# Designing a minibinder against an aldehyde-activating protein

The target is an aldehyde-activating protein from Pseudomonadota.

Target sequence: MIHSVAIYCHCSRCRKATATAFATNAPVASSDFVIIEGESALKAFISSPGIHRLFCSNCGSPIISRRDAMPDVVRLRLGTLDTPLPAPPTAHYFVASKAEWYEIHDDLPQFA

Starting binder sequence: GEEEVEEVVRALFNKMEERMEKYNEGVSEPTTQTIKVEKNITIVIKNTRITIESLKFTIRTIIEDLKEDMDDPDAEKEAVVKAFERLLEELDS

Here is the predicted structure of the unmutated complex.
């Protein structure tokens, strides 16, 4: 599931939250996701009402995003994975907000 | 226009189905994936066979992301949301 549905998000909020040209996200069912070590190191930033960004307090790395409106979904920030992805992201979203200095070179679907 | 958006959404769904089929060829039993962040944070994710319900879950999350993260709404962006909503309705029937 996680590996077949990863995306590139070019929206301005995602670019700012990750400080890079785009964010890479994969939705994971909350029932399939568990933190077994280090949960006390995670801190939450409320970026807007009902939207929580959890990051590592030791290194600053964004780890997951959670929305009160969808409690059964956790959005994993893929840049922190130590495990290889079996499949690349499937599409680019919010390309109208793409960083002007970044150039898309793949043939994946692009959505404004 | 709207017709082009429908074609792109359909092409994406076809790609998702292809990836599901390939992924499932390699999965006979549920597995887990461990994610490390600076040795201090360990996350376990269950990996199971991908089903139509898994694809519906993904489409729902795409729709919610589009609605929550949309910069500068316009007709084209709203058409993208509607195309995914129609796809989800087809799968629910």
């Amino acid at each position: 599931m996680i590996h077949s549905v990863a995306i590139y998000c070019h929206c301005s909020r995602c670019r700012k939250a990750t400080a890079t040209a785009f964010a890479t996200n994969a939705p994971v069912a909350s029932s399939d996701f568990v933190i077994i070590e280090g949960e006390s190191a995670l801190k939450a930033f409320i970026s807007s009402p009902g939207i929580h960004r959890l990051f590592c307090s030791n290194c600053g790395s964004p780890i997951i995003s959670r929305r009160d409106a969808m409690p059964d979904v956790v959005r994993l920030r893929l840049g922190t994975l130590d495990t290889p992805l079996p499949a690349p992201p499937t599409a680019h979203y919010f390309v109208a907000s793409k960083a002007e200095w970044y150039e898309i070179h793949d043939d994946l679907p692009q959505f404004a | 226009g709207e017709e082009e958006v429908e074609e792109v959404v359909r092409a994406l769904f076809n790609k998702m189905e292809e990836r599901m089929e390939k992924y499932n060829e390699g999965v006979s039993e549920p597995t887990t994936q461990t994610i490390k962040v600076e040795k201090n944070i360990t996350i376990v994710i269950k990996n199971t066979r991908i089903t139509i319900e898994s694809l519906k879950f993904t489409i729902r999350t795409i729709i919610e992301d589009l609605k929550e993260d949309m910069d500068d709404p316009d007709a084209e962006k709203e058409a993208v949301v509607k195309a995914f909503e129609r796809l989800l309705e087809e799968l629910d029937s």

All structures and binding effects here are predicted by computation, not measured in a laboratory.

## Alanine 11 to lysine, threonine 61 to valine, valine 80 to glutamate

On the binder's helices, Ala11 has no steady contact, Thr61 touches target Pro27 and Val73, and Val80 touches target Phe111. This variant ranks better and becomes the running best, the basis for swaps and comparisons until something outranks it.

Lys11 and Glu80 hydrogen-bond to the target backbone at Asp107 and Ala112, plausibly securing its C-terminal tail. Val61 keeps threonine's nonpolar neighbours, which may suit it better.

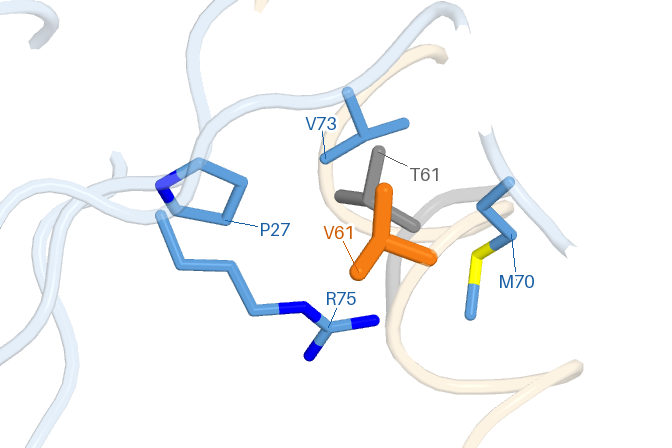
Threonine 61 to valine near target Pro27 and Val73, with the old side chain gray, the new one orange and target residues blue. Throughout, dashed lines are the polar contacts of just the one model drawn; only those that persist from model to model count as bonds in the text.

## Valine 37 to alanine, glutamate 38 to leucine, isoleucine 50 to serine

Binder Val37, on the first strand, rests against target Ile63, Thr80 and Leu81. In loops, Glu38 hydrogen-bonds to target Ser61, and Ile50 touches target Met1 and Ser4. Predicted affinity decreases.

Leu38 gains contacts, but Ala37 only grazes valine's partners and Ser50 loses touch. Underfilling the nonpolar patch at 37 is a likely cost.

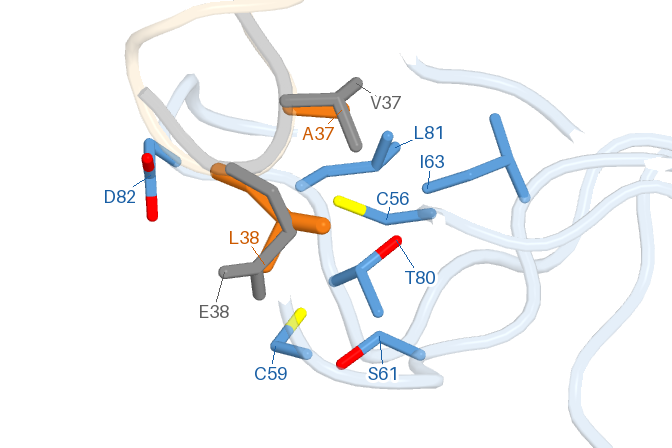
Valine 37 to alanine and glutamate 38 to leucine, with target Cys56, Ile63, Thr80 and Leu81.

## Arginine 19 to asparagine, isoleucine 35 to valine, glutamate 38 to valine, glutamate 80 to leucine

Binder Arg19, on the first helix, hydrogen-bonds to the backbone of target Pro88 and Pro89, while Ile35 touches target Ile2 and Leu81. Glu38 and Glu80 bond to target Ser61 and Ala112. The variant comes out behind in the prediction.

All those side-chain hydrogen bonds disappear, and Val35 no longer reaches target Ile2. Any of these losses could contribute.

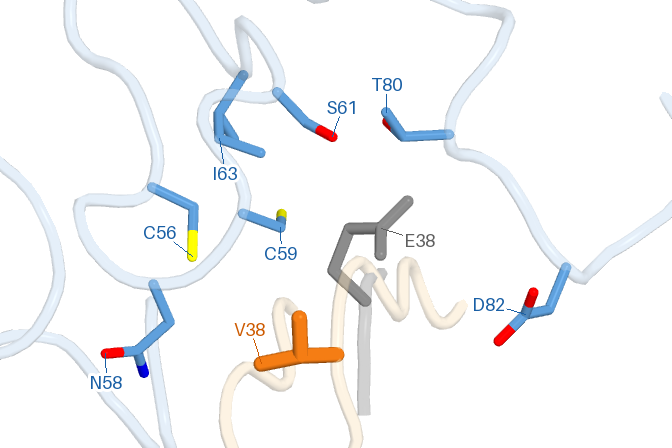
Glutamate 38 to valine, with target Cys56, Cys59 and Ser61.

## Glutamate 38 to glycine, lysine 46 to arginine

Binder Glu38 contacts target Cys59, Ser61 and Asp82, and Lys46, on the second strand, pairs its backbone with target Asp32. The swaps are predicted to boost binding, and both join the running best.

Gly38 keeps only the backbone bond to target Asp82, while Arg46 adds one to the backbone of target Ser31. Binder Asn40 now pairs with target Gly38, so glycine's flexibility may help the loop settle.

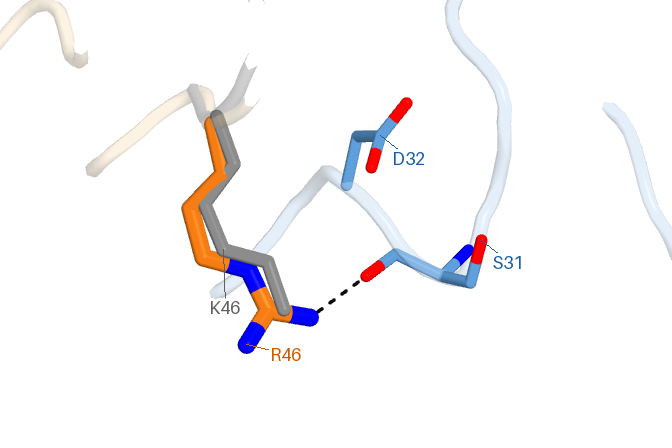
Lysine 46 to arginine, with target Ser31 and Asp32.

## Valine 27 to serine, lysine 77 to arginine

Binder Val27 lies in a loop without steady target contact; Lys77, on the third helix, touches target Ala112. The ranking is about the same, so neither swap is kept.

Arg77 reaches target Phe94 and bonds to the Ala112 backbone, but a salt bridge to target Glu37 is lost elsewhere, perhaps offsetting this.

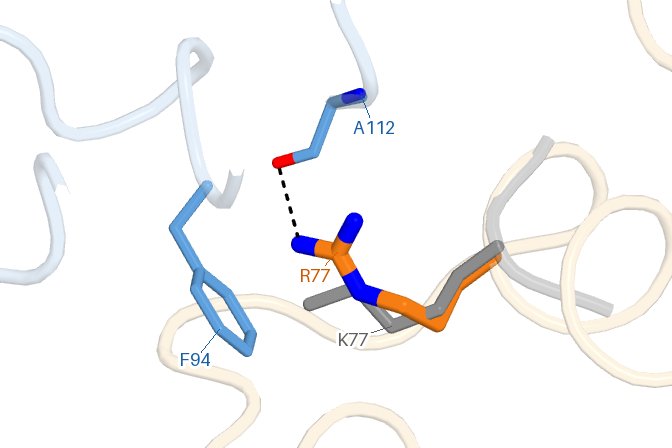
Lysine 77 to arginine, with target Phe94 and Ala112.

## Aspartate 69 to methionine, glutamate 80 to valine

The binder's loop residue Asp69 touches target Phe94, and Glu80 holds target Phe111 and Ala112. This pair ranks worse.

Met69 gains no new partner, and Val80 cannot hydrogen-bond to target Ala112, again suggesting that glutamate's polar tip is useful.

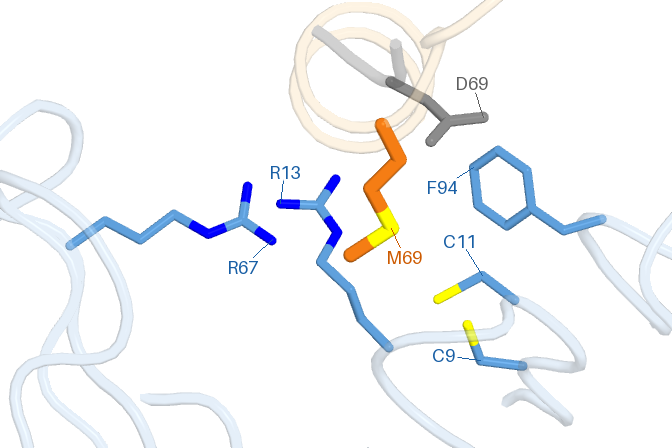
Aspartate 69 to methionine, with target Arg13, Arg67 and Phe94.

## Isoleucine 41 to glutamine, threonine 42 to tyrosine

On the binder's second strand, Ile41 touches target Gly38 and Cys56, while Thr42 hydrogen-bonds to target Ile36 and Glu37. Predicted affinity decreases.

Gln41 bonds to target Glu37 but leaves Cys56, and Tyr42 keeps only the backbone link to Ile36. The pairing between strands probably suffers.

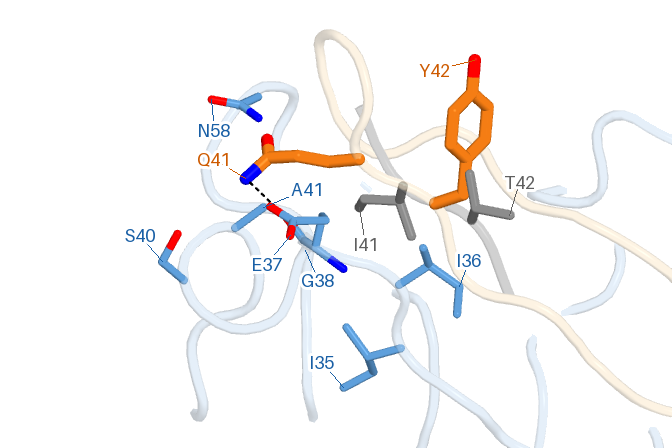
Isoleucine 41 to glutamine and threonine 42 to tyrosine, with target Ile36, Glu37 and Gly38.

## Asparagine 47 to arginine, valine 61 to alanine, aspartate 72 to isoleucine

Binder Asn47 hydrogen-bonds to target Asp32, Val61 sits against target Pro27 and Val73, and Asp72 skims target Ala96. The prediction puts this variant behind.

Arg47 abandons target Asp32, Ala61 falls short of target Val73, and Ile72 offers little contact. The lost bond and thinner packing are both plausible causes.

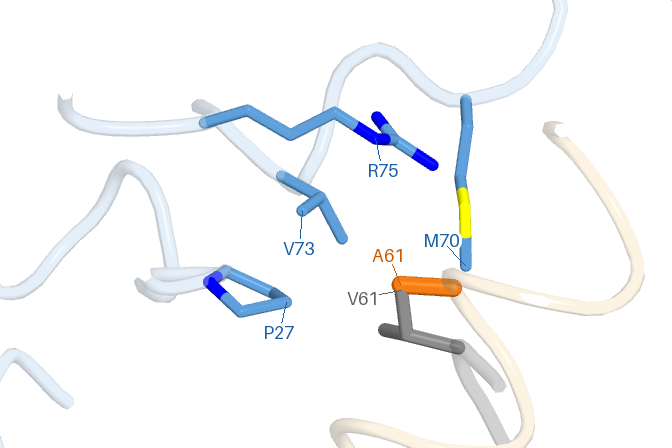
Valine 61 to alanine, with target Pro27 and Val73.

## Valine 8 to tyrosine, valine 9 to aspartate, threonine 42 to serine

Binder Val8 and Val9, on the first helix, both touch target Phe111; Thr42 bonds to target Ile36 and Glu37. The variant ranks far worse.

Ser42 preserves threonine's contacts, but Tyr8 and Asp9 leave target Phe111 and the binder shifts. Bulk and charge probably disrupt the nonpolar cradle around that ring.

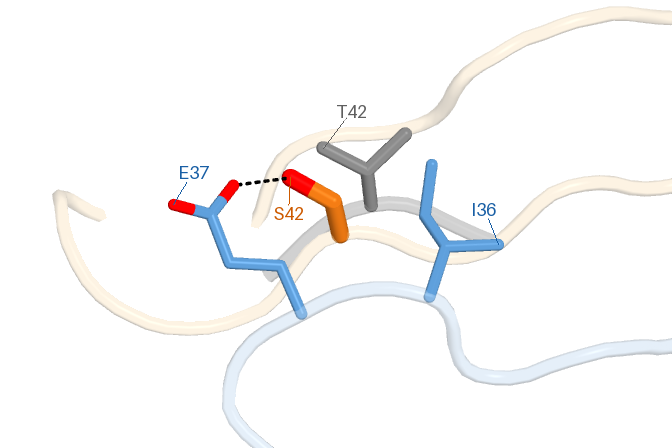
Threonine 42 to serine, with target Ile36 and Glu37.

## Leucine 12 to lysine, phenylalanine 84 to valine

Binder Leu12 and Phe84 meet target Phe111 from separate helices, and Leu12 also touches target Thr90 and Pro109. Predicted affinity decreases sharply.

Both replacements still reach target Phe111, and Lys12 bonds to target Gln110, but binder Val8 and Val9 lose the ring. New polar contacts seem unable to replace a snug hydrophobic cluster.

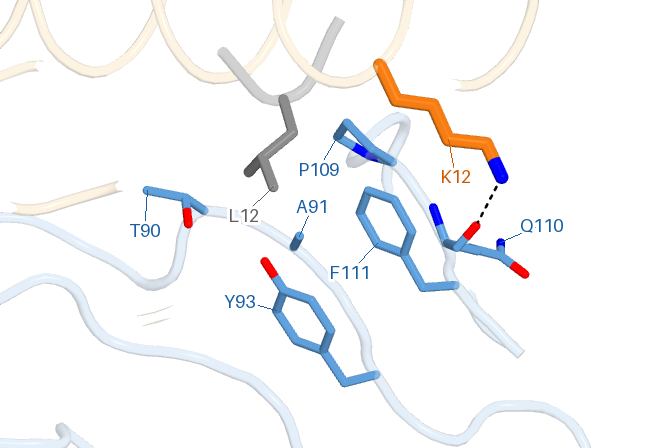
Leucine 12 to lysine, with target Thr90, Pro109, Gln110 and Phe111.

## Phenylalanine 57 to isoleucine, aspartate 65 to asparagine, leucine 66 to glutamate, glutamate 68 to phenylalanine

On the binder's second helix, Phe57 covers target Pro27, Val28, Ala29 and Val73, and Leu66 touches target Phe94. Asp65 and Glu68 form salt bridges to target Arg67, with Asp65 also reaching Arg75. The variant comes out far behind in the prediction.

No reliable binding arrangement emerges, so new contacts cannot be read. Removing nonpolar anchors and complementary charges together may be too much.

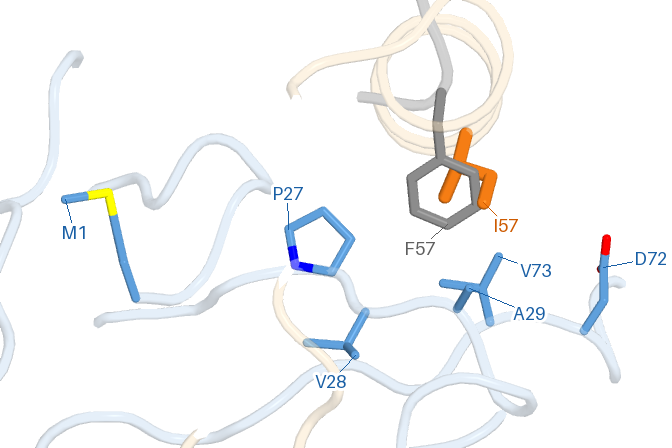
Phenylalanine 57 to isoleucine, with target Pro27, Val28, Ala29 and Val73.

## Lysine 11 to glutamate, aspartate 71 to serine

Binder Lys11 hydrogen-bonds to the backbone of target Asp107, and Asp71, in a loop, bonds to target Ser12. These swaps are predicted to diminish binding.

Both links vanish. Glu11 still touches target Pro109, but may be repelled by the acidic Asp107.

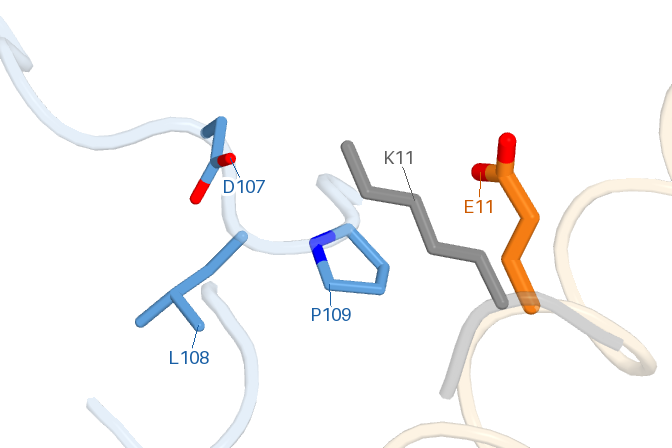
Lysine 11 to glutamate, with target Asp107 and Pro109.

## Glycine 38 to tyrosine, arginine 46 to asparagine, phenylalanine 57 to tryptophan

Binder Gly38 bonds to target Asp82, Arg46 holds target Ser31 and Asp32, and Phe57 covers the patch around target Val28. The combination ranks worse.

Trp57 finds no new partners and Asn46 loses target Ser31. Tyr38 adds contacts, yet binder Asn40 separates from target Gly38, consistent with the loop preferring glycine.

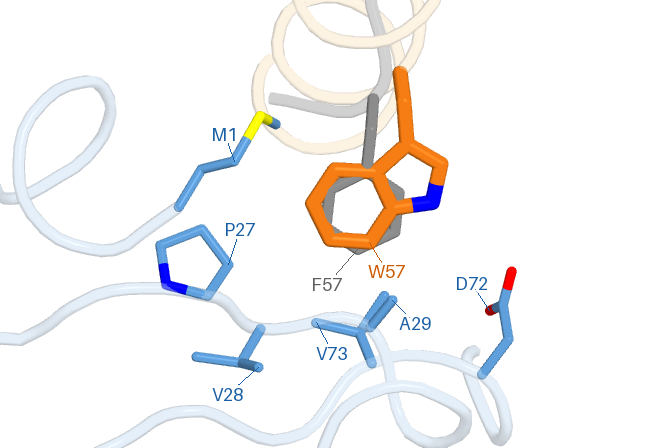
Phenylalanine 57 to tryptophan, with target Pro27, Val28, Ala29 and Val73.

## Methionine 16 to alanine, tyrosine 23 to aspartate, isoleucine 43 to leucine, phenylalanine 84 to tyrosine

Binder Met16 has no steady target contact, Tyr23 touches target His3 and Pro86, Ile43 meets target Phe33, and Phe84 meets target Phe111. Predicted affinity decreases steeply.

Leu43 adds target Ile35, but Asp23 loses contact and Tyr84 trades target Phe111 for Tyr93. The Phe111 cluster may again be disturbed, and Ala16 could weaken the binder's own packing.

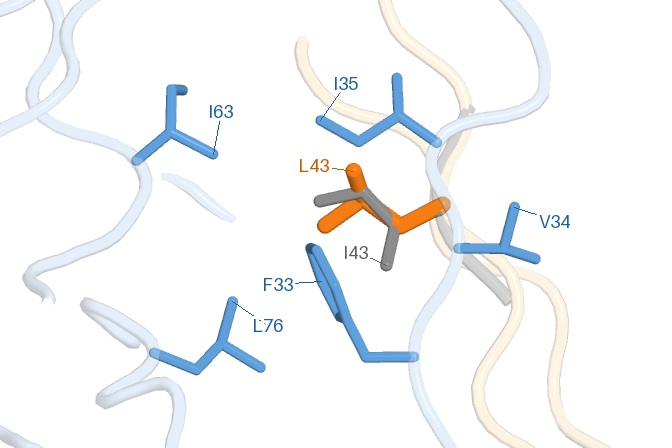
Isoleucine 43 to leucine, with target Phe33 and Ile35.

## Lysine 36 to arginine, arginine 46 to phenylalanine

Binder Lys36 forms a salt bridge with target Glu37 and backbone bonds with Asp82 and Thr83; Arg46 holds target Ser31 and Asp32. Predicted affinity is essentially unchanged, and the running best stays.

Arg36 reproduces lysine's contacts. Phe46 exchanges target Ser31 for Val34 while keeping the backbone pairing, which suggests that the Ser31 bond is dispensable.

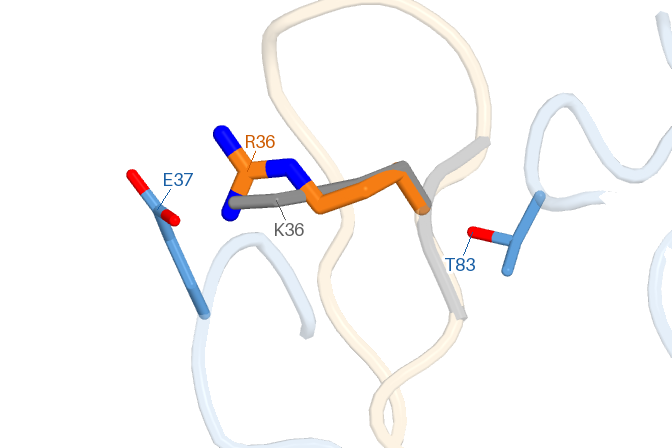
Lysine 36 to arginine, with target Glu37 and Thr83.

## Valine 8 to alanine, arginine 19 to serine, aspartate 69 to histidine

Binder Val8 touches target Pro109 and Phe111, Arg19 reaches the loop around target Pro88, and Asp69 touches target Phe94. This variant comes out behind in the prediction.

His69 adds target Cys11, but Ala8 loses target Pro109 and Ser19 has no steady partner. Like asparagine earlier, serine seems too short at 19.

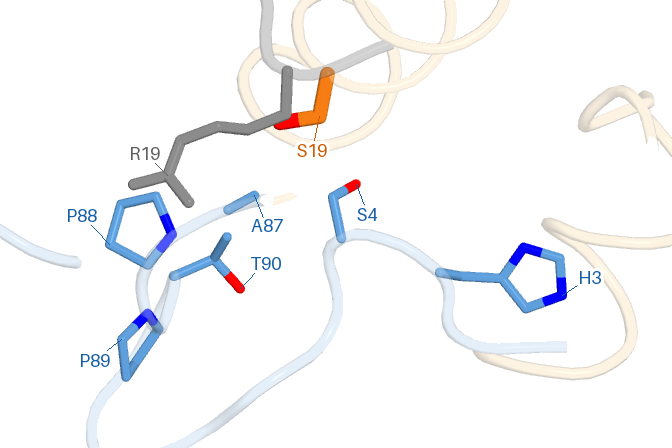
Arginine 19 to serine, with target Ala87, Pro88 and Thr90.

## Lysine 15 to leucine, isoleucine 50 to glutamine, glutamate 64 to phenylalanine, lysine 77 to arginine

Binder Lys15 touches target Thr90 and Leu108, and Ile50 touches target His3 and Ser4. Glu64, on the second helix, meets target Met70, and Lys77 meets target Ala112. Predicted affinity increases, and all these swaps enter the running best.

Phe64 spreads over target Ala69 and Met70, Leu15 keeps Thr90, and Gln50 loses contact. Arg77 repeats the contacts it made without evident benefit earlier. Better nonpolar packing is a plausible explanation, though no swap is isolated.

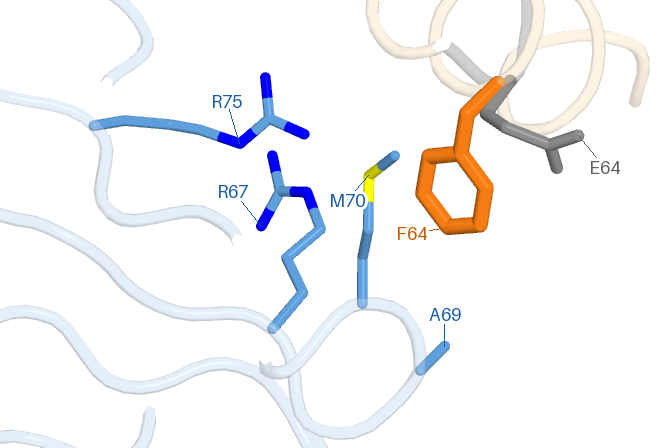
Glutamate 64 to phenylalanine, with target Ala69 and Met70.

## Isoleucine 41 to leucine, glutamate 68 to proline, glutamate 76 to glutamine

Binder Ile41 touches target Gly38, Leu42 and Cys56, Glu68 forms a salt bridge with target Arg67, and Glu76 touches target Ala112. The result ranks worse.

Leu41 loses target Leu42, and Gln76 only brushes Ala112. Pro68 removes the salt bridge and may distort the end of its helix.

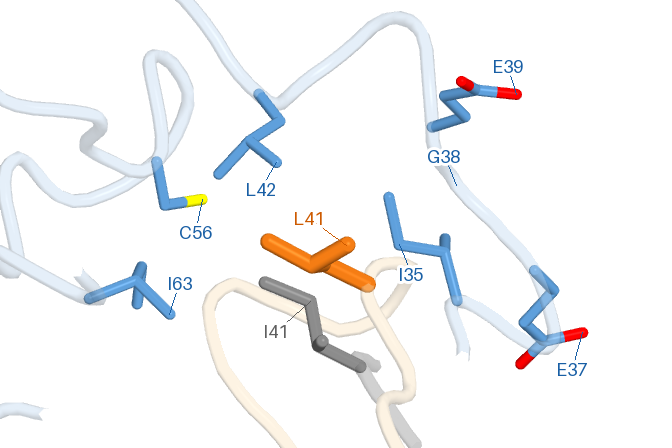
Isoleucine 41 to leucine, with target Gly38, Leu42 and Cys56.

## Valine 9 to isoleucine, tyrosine 23 to leucine, glutamine 33 to serine, phenylalanine 64 to methionine

Binder Val9 touches target Phe111, Tyr23 touches target Met1, Gln33 grazes the target's N-terminus, and Phe64 covers target Ala69 and Met70. The swaps are predicted to diminish binding greatly.

Ile9 keeps its partner and Ser33 bonds to target Met1, while Leu23 moves to target Pro86 and Ala87, and Met64 loses Ala69. These modest changes do not explain so large a drop.

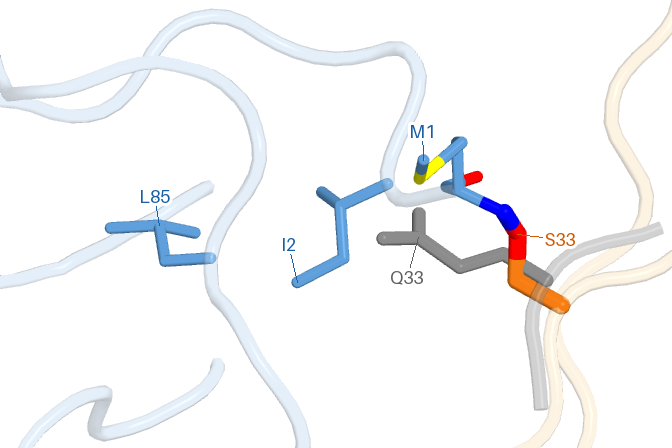
Glutamine 33 to serine, with target Met1, Ile2 and Leu85.

## The best design

The variant that introduces Leu15, Gln50, Phe64 and Arg77 is the best overall. It inherits Lys11, Gly38, Arg46, Val61 and Glu80, ranks far better than the start, and has a confidently predicted interface.

Final binder sequence: GEEEVEEVVRKLFNLMEERMEKYNEGVSEPTTQTIKVGKNITIVIRNTRQTIESLKFTIRVIIFDLKEDMDDPDAEREAEVKAFERLLEELDS

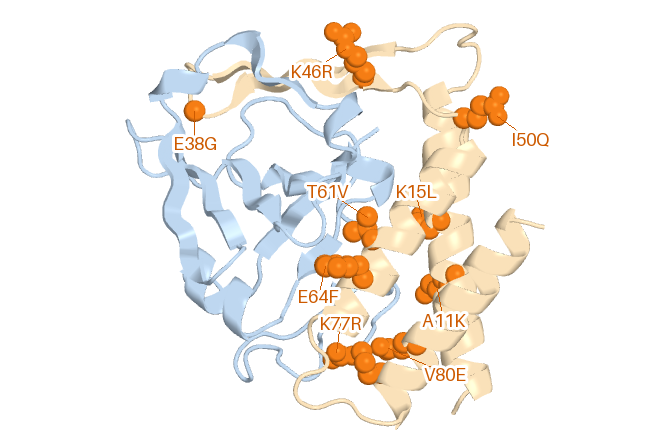
The whole final complex, with the target pale blue, the binder pale orange and side chains that differ from the start as orange spheres.

## What this target wants from a binder

Because swaps come in groups, preferences at single positions are inferences. The predictions favor enclosing target Phe111 with nonpolar binder residues Val8, Val9, Leu12 and Phe84, flanked by Lys11 and Glu80 bonding to the tail's backbone.

They also favor pairing binder residues 42 to 46 with the target strand around Val34 and Ile36, supported by branched nonpolar Val37 and Ile41 and a flexible Gly38. On the second helix, binder Phe57, Val61, Phe64 and Leu66 supply nonpolar packing, while acidic Asp65 and Glu68 meet target Arg75 and Arg67. A long arginine at binder position 19 reaches the target backbone.

The predictions argue against charged or polar groups in the Phe111 cluster, shortening the nonpolar anchors or Arg19, a large side chain at binder position 38, and removing the second helix's acids.